Improving a nanobody against a PASTA domain-containing protein

The starting design is a nanobody of 126 residues with no reliably modelled position on its target, a PASTA domain-containing protein from an Erysipelotrichaceae bacterium. Every binding outcome here is a prediction drawn from a computed structure, and neither is measured.

The target, possibly one domain of the full protein: MPYISKKRATEYGYDNPNLQTIQVPDKYPITDAKRWLKENGYLYKNHRKTTNYNRFIQNDVIRGAQYYSKTLPNGIILTFQKF

The starting binder: QVQLQESGGGLVAAGGSLRLSCAASGNDFIFGIMGWYRQAPGKERELVASINLVGRTKYADSVKGRFTISRDNAKNTVYLAMASLKPEDTAVYYCAAIDPFYGRFGKLTESDYQYWGQGTQVTVSS

Computed backbone of the complex, before any changes:
């Protein structure tokens, strides 16, 4: 996962804020999570298992961005970056 | 508590352009999918375009190449830029949205959209 600068992110037209990471609780089977992400147009092929989640990276890390997360009622965590 | 409000509709000559906007009011909330539906008199409501949190879009075949959907996540707003308008595009245009990762897996349909605006009229004259 590459870092990029705020200047380059602006040049590329990244949304602001943009979705950087989706964490799906591991109670959901990984095959179902990947199918759901694929069908809804999110990046799904690579994930990292953490203690309680499968993490799916959606965007480059923007150097110096402000990060915040929202936890949905079904336990999915969305992490956004604002630059 | 979430309310969607469309704007930007009106009367335009064939070949003309319009830009629709739809803003969400209520909690500071980011929808997973935002989109536009339209309904012409005597016809079923149909999907025009949709966009997800990462900017991935879908378009009806009848509007591909002429309409562009975009979103501003900071304002929780979706836009529909309409170019090369045809009389067949005359309809009430509805903004619609779905919560992030609505709790079902599978292909989304009109019935999955949870929030709806009241509509804005677009009329394209010959």
């Amino acid at each position: 996962m590459p870092y990029i600068s705020k200047k380059r992110a602006t040049e590329y037209g990244y949304d602001n804020p943009n979705l950087q990471t989706i964490q799906v609780p591991d109670k959901y089977p990984i095959t179902d999570a990947k199918r759901w992400l694929k069908e809804n147009g999110y990046l799904y092929k690579n994930h990292r298992k953490t203690t309680n989640y499968n993490r799916f990276i959606q965007n480059d890390v923007i150097r110096g961005a402000q990060y915040y997360s929202k936890t949905l009622p079904n336990g999915i965590i969305l992490t956004f970056q604002k630059f | 508590q979430v309310q969607l409000q469309e704007s930007g509709g009106g009367l335009v000559a064939a070949g003309g352009s319009l830009r629709l906007s739809c803003a969400a009011s209520g909690n500071d909330f980011i929808f997973g999918i935002m989109g536009w539906y339209r309904q012409a008199p005597g016809k079923e409501r149909e999907l025009v375009a949709s966009i997800n949190l990462v900017g991935r879009t879908k378009y009806a075949d009848s509007v591909k190449g002429r309409f562009t959907i975009s979103r501003d996540n900071a304002k929780n707003t979706v836009y529909l830029a309409m170019a090369s308008l045809k009389p067949e595009d005359t309809a009430v245009y509805y903004c619609a949205a779905i919560d992030p990762f609505y709790g079902r897996f599978g292909k989304l349909t009109e019935s999955d959209y949870q929030y709806w605006g009241q509509g804005t009229q677009v009329t394209v004259s010959s």

Residues are numbered sequentially along each chain, not by an antibody scheme. All replacements fall in the binder's variable loops, CDR1 to CDR3. Each trial begins from the best design so far and is compared with it, and only improvements are carried forward.

Trial 1 changes N to S at position 52, in CDR2. The variant is predicted to engage the target less strongly than the starting design. Serine is shorter and still polar, but neither design has a pose certain enough to reveal a lost contact.

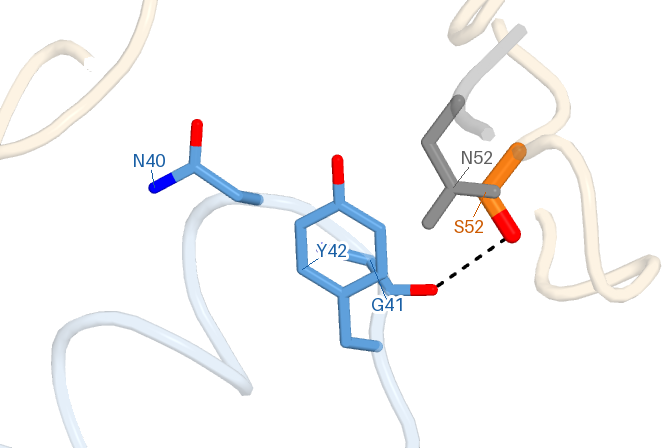
N to S at position 52, with the old side chain gray, the new one orange, and target N40, G41 and Y42 blue. Dashes in these pictures mark polar contacts in a single prediction; some don't hold up in repeat predictions, and the text doesn't count them.

Trial 2, N to V at position 52, is predicted to reduce affinity. Valine removes the amide's ability to form hydrogen bonds, though the pose is too uncertain to confirm this as the cause.

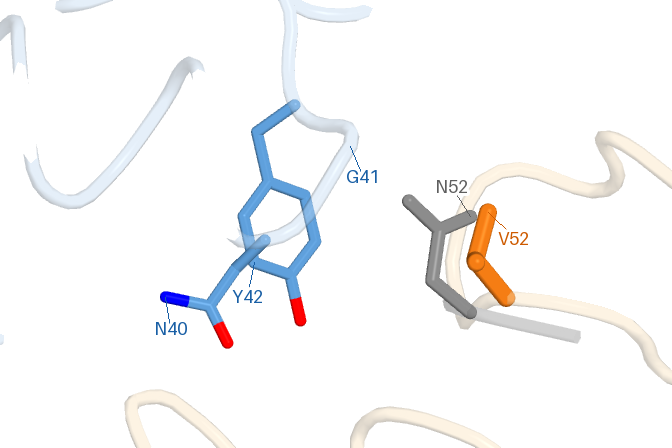
N to V at position 52, with target N40, G41 and Y42.

Trial 3 changes F to P at position 105, in CDR3, and the modelled complex is probably looser. Proline removes both an aromatic ring and a backbone hydrogen bond donor. Without a settled pose, either loss might matter.

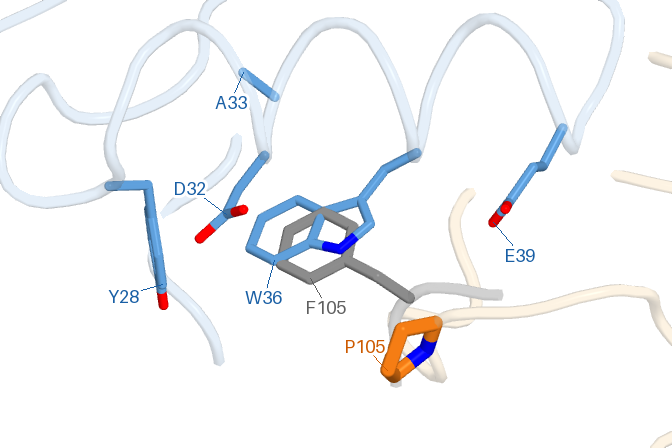
F to P at position 105, with target Y28, D32, A33, W36 and E39.

Trial 4 changes P to R at position 100, in CDR3; the binder is now expected to bind less readily. A flexible, positive side chain here leaves its placement unresolved.

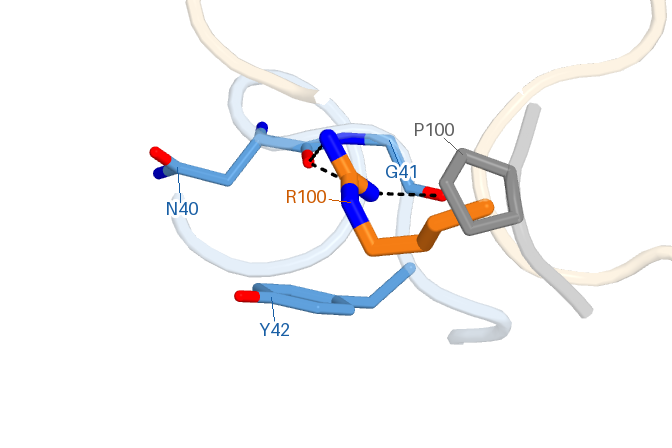
P to R at position 100, with the old binder overlaid on the new pose beside target N40, G41 and Y42.

With N to L at position 52, in trial 5, the binder is predicted to bind less strongly, again without a dependable pose. Serine, valine and leucine all fall short, which suggests that asparagine's particular shape or amide is useful.

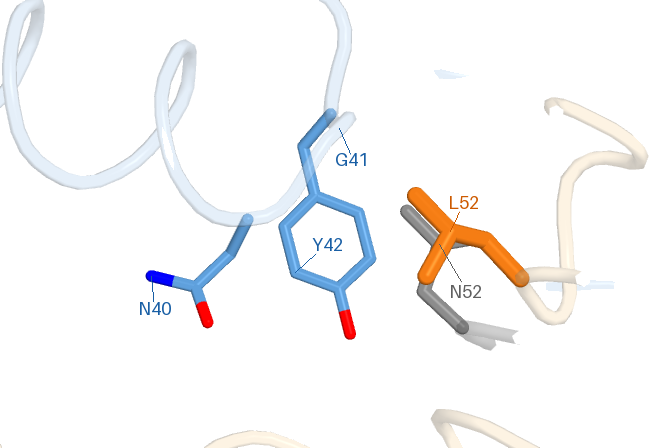
N to L at position 52, with target N40, G41 and Y42.

Trial 6 changes R to L at position 56, in CDR2. The variant is computed to engage the target about as strongly as the starting design. No contacts can be assigned, but the positive charge appears dispensable at this stage.

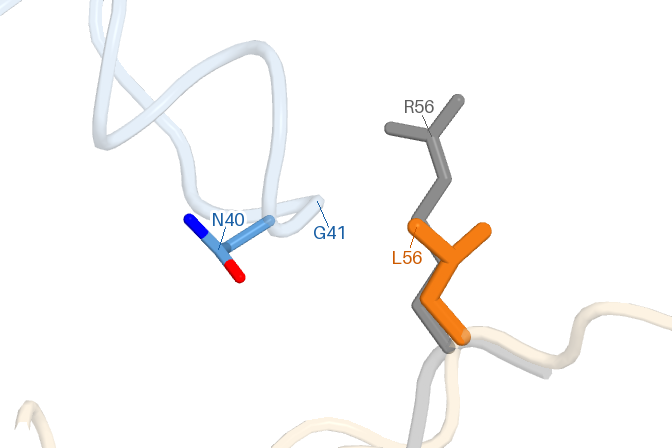
R to L at position 56, with target N40 and G41.

Trial 7, R to W at position 104 in CDR3, is roughly neutral for predicted affinity. Exchanging a charge for a large ring does not settle the pose, and arginine stays.

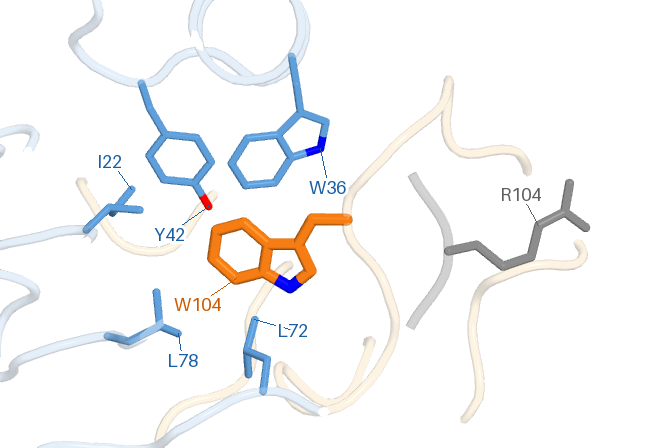
R to W at position 104, with the old binder overlaid on the new pose beside target I22, W36, Y42, L72 and L78.

Trial 8 combines D to S at position 28, N to V at 52, P to V at 100 and Y to S at 102. Modelled binding is probably looser, and the pose remains uncertain. Valine at 52 is unfavorable alone, but the other replacements may also contribute.

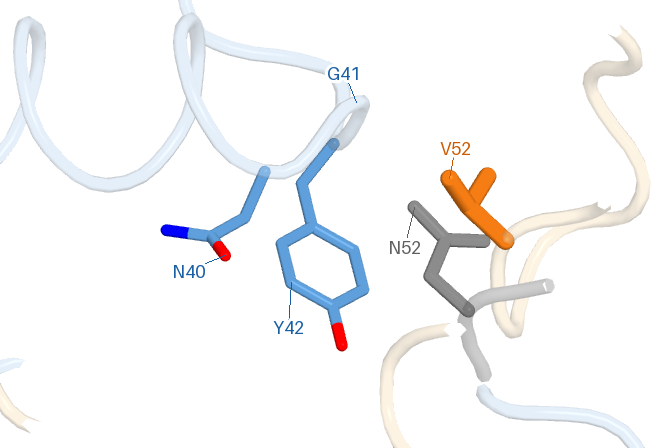
N to V at position 52 in the combined variant, with target N40, G41 and Y42.

Trial 9 changes I to R at position 30, in CDR1; the binder is expected to bind less readily. A hydrophobic side chain becomes charged, with no trustworthy contacts to explain the decline.

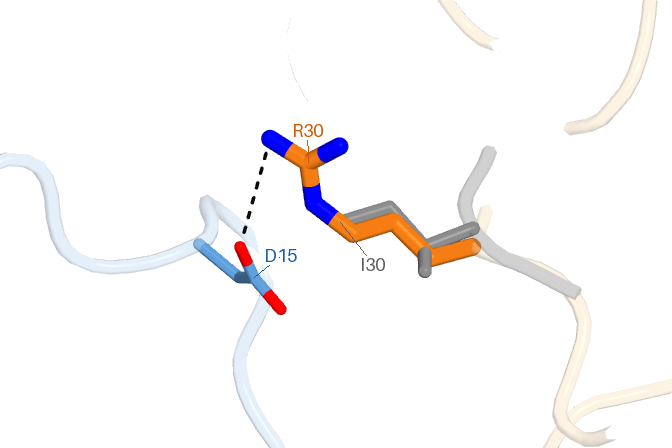
I to R at position 30, with the old binder overlaid on the new pose beside target D15.

With R to G at position 56, in trial 10, predicted binding weakens. Since leucine is tolerated, side chain bulk or a less flexible backbone may matter, though there is no firm pose to check.

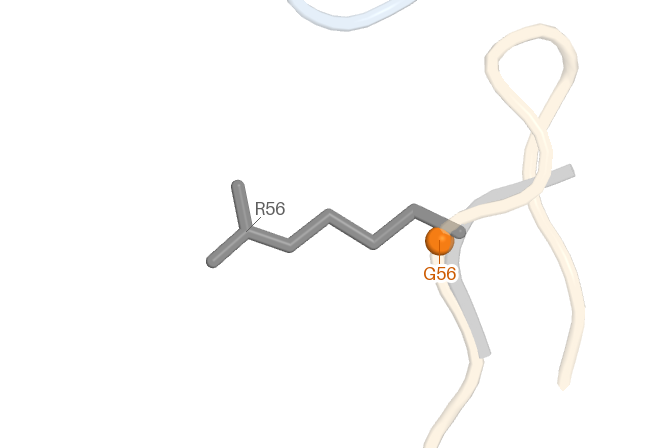
R to G at position 56, with the old binder overlaid on the new pose and no target residue near enough to draw.

Trial 11 combines I to V at position 30, P to F at 100, G to N at 106 and E to A at 110. The variant is predicted to engage the target more strongly than the starting design, and all four replacements are carried forward. A defined pose now emerges: binder V30 rests against target P17 and F80, and binder F100 against target W36, L72 and L78. Binder N106 and A110 make no consistent contact. Covering this hydrophobic surface plausibly drives the gain, but no single replacement can take the credit.

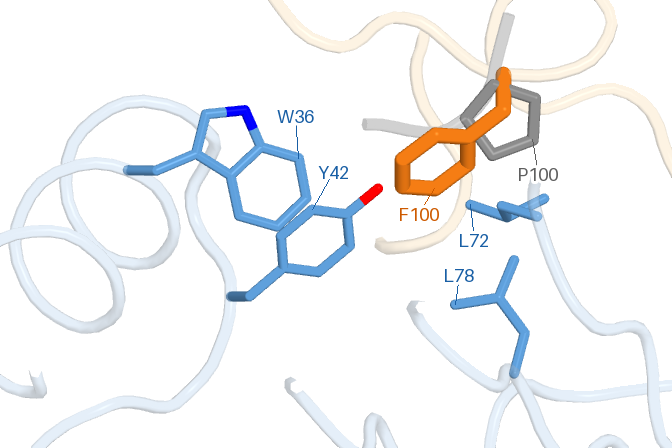
P to F at position 100, with target W36, Y42, L72 and L78.

Trial 12 combines L to W at position 53, V to R at 54, R to D at 56 and Y to H at 102. Together they reduce predicted affinity. Beforehand, binder L53 lies against target L19 and F80, and binder V54 against target Y42. Binder R56 touches target G41 and hydrogen bonds to the backbone of target E39, while binder Y102 meets target L72 and N74 and bonds through its backbone to target W36. Afterward, no reliable pose remains. Added bulk and charge may suit this largely hydrophobic surface poorly, although the four effects cannot be separated.

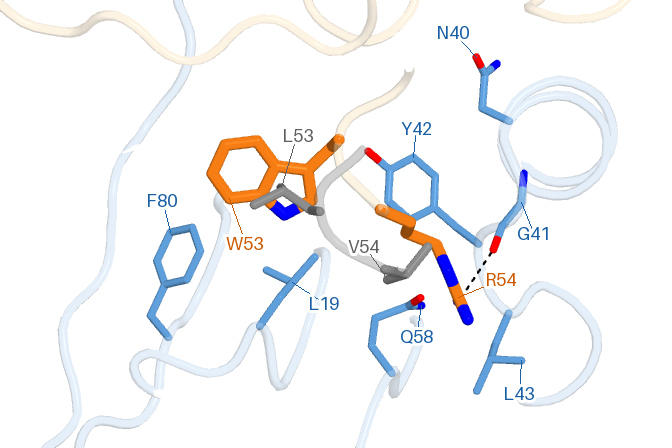
L to W at position 53 and V to R at 54, with target L19, N40, G41, Y42, L43, Q58 and F80.

Trial 13 changes F to Q at position 101, in CDR3. The modelled complex is probably tighter than the best design so far, and the replacement is kept. Phenylalanine only grazes target W36 and N40, whereas glutamine lies along target L72, P73 and N74 and hydrogen bonds to both the backbone and side chain of N74. Its amide seems well matched to this loop. Elsewhere, binder D28 gains a salt bridge to target K70, binder F100 reaches target I76, and the backbone of binder R104 bonds to target N40.

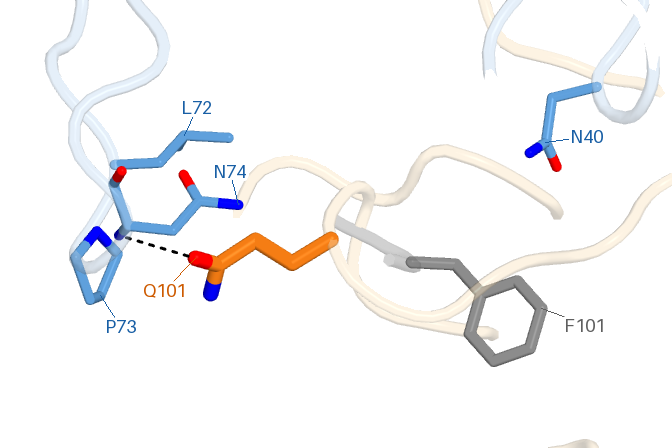
F to Q at position 101, with target N40, L72, P73 and N74.

Trial 14 changes F to L at position 31, in CDR1; the binder is expected to bind much as before, so phenylalanine stays. Neither side chain holds a contact with the target. Binder framework residues N73 and A74 lose their contacts with target P17, which suggests that these contribute little.

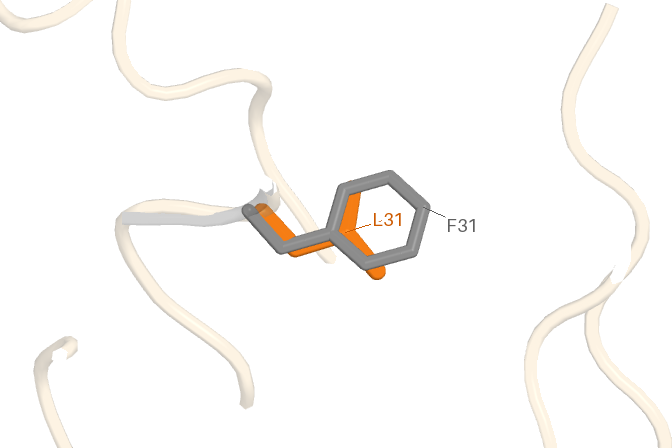
F to L at position 31, with no target residue near enough to draw.

With L to Q at position 108, in trial 15, the binder is predicted to bind more strongly, and this CDR3 replacement is retained. Neither residue makes a lasting target contact. However, binder R104 and K107 now lean on target E39, and K107 also bonds to it through its backbone, while binder N73 loses its bond to the backbone of target P17. The benefit appears indirect, perhaps through how CDR3 settles against the target's helix.

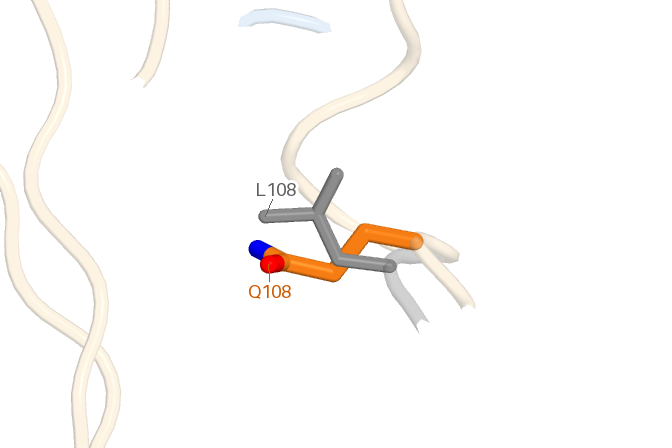
L to Q at position 108, with no target residue near enough to draw.

Trial 16 combines V to F at position 30, Q to W at 101, N to G at 106 and K to R at 107. The variant is predicted to engage the target far less strongly than the best design so far. Binder residue 30 keeps target K70 and L78 but trades L72 for F80. Binder W101 abandons the target's L72 to N74 loop for V24, Y28, A33, W36 and I76.

Before the change, binder N106 hydrogen bonds with target K38 and E39; G106 merely brushes E39, and binder R107 loses the hold that lysine has there. Backbone bonds from binder R104 to target N40 and from binder F105 to target E39 also disappear. The new hydrophobic contacts apparently cannot repay the loss of this polar network, though no replacement is tested alone.

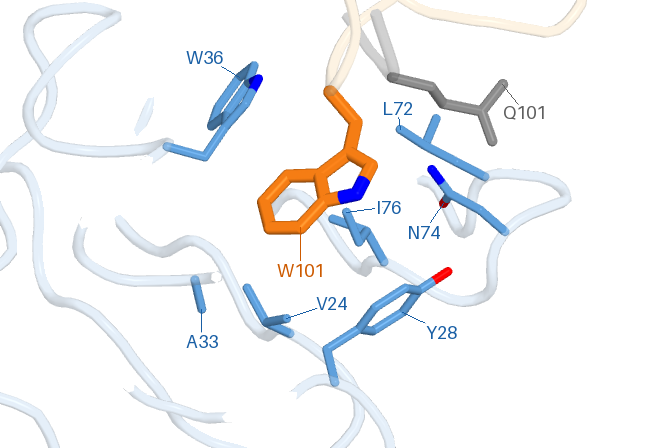
Q to W at position 101, with target V24, Y28, A33, W36, L72, N74 and I76.

Trial 17, G to F at position 32 in CDR1, lowers predicted affinity. Glycine lightly touches target Y42, while phenylalanine finds no stable partner. Binder F31 gains target Y68 and K70, but binder V30 trades target L78 for F80, and binder Q101 loses its packing against target L72 and P73. The added bulk probably displaces its neighbors.

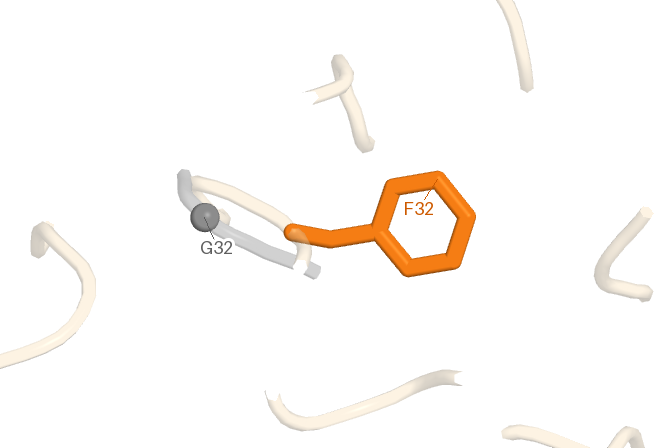
G to F at position 32, with the old binder overlaid on the new pose and no target residue near enough to draw.

Trial 18 changes F to S at position 29, in CDR1. Modelled binding is probably indistinguishable from that of the best design so far, and phenylalanine stays. A glancing contact with target K70 disappears, as does the contact of binder Q101 with target L72, at little apparent cost.

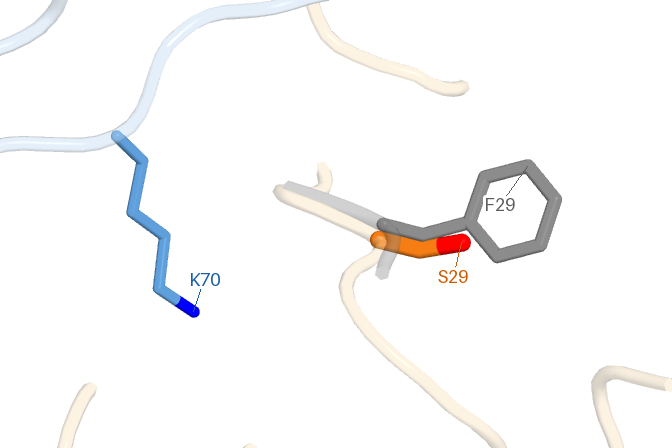
F to S at position 29, with target K70.

The best design overall comes from trial 15 and is predicted to bind far better than the start, with a confidently modelled interface. It carries I to V at position 30, P to F at 100, F to Q at 101, G to N at 106, L to Q at 108 and E to A at 110.

Its sequence: QVQLQESGGGLVAAGGSLRLSCAASGNDFVFGIMGWYRQAPGKERELVASINLVGRTKYADSVKGRFTISRDNAKNTVYLAMASLKPEDTAVYYCAAIDFQYGRFNKQTASDYQYWGQGTQVTVSS

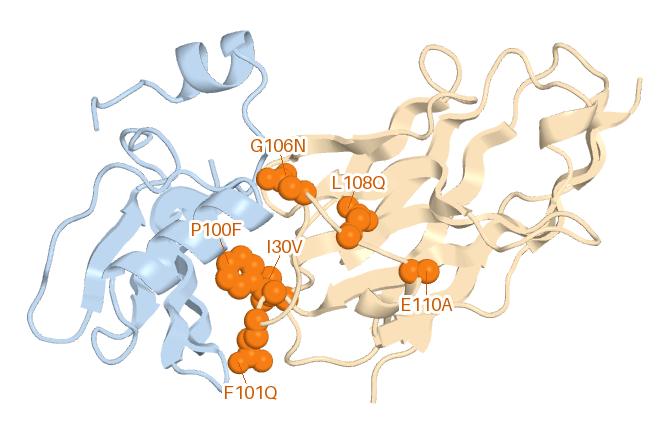
The final complex, with the target pale blue, the binder pale orange and side chains that differ from the start as orange spheres.

Against this target, the predictions favor a hydrophobic center bordered by hydrogen bonds. An aromatic residue at binder position 100 supplies the center, meeting target I22, W36, Y42, L72, I76 and L78. Modest aliphatic side chains flank it: binder V30 against target K70, L72 and L78, and binder L53 and V54 against target L19 and Y42.

At the border, the predictions favor amides. Binder N52 bonds to the target backbone at N40, Q101 at N74, and N106 at K38 and E39. Binder R56 adds a bond to the backbone of target G41, and the backbone of binder residues 103 to 107 holds target E39 and N40, apparently helped indirectly by glutamine at 108. The models disfavor a bulky ring at 32, the combined addition of bulk and charge around 53 to 56, and sets of replacements that sacrifice the CDR3 hydrogen bonds for larger hydrophobic groups.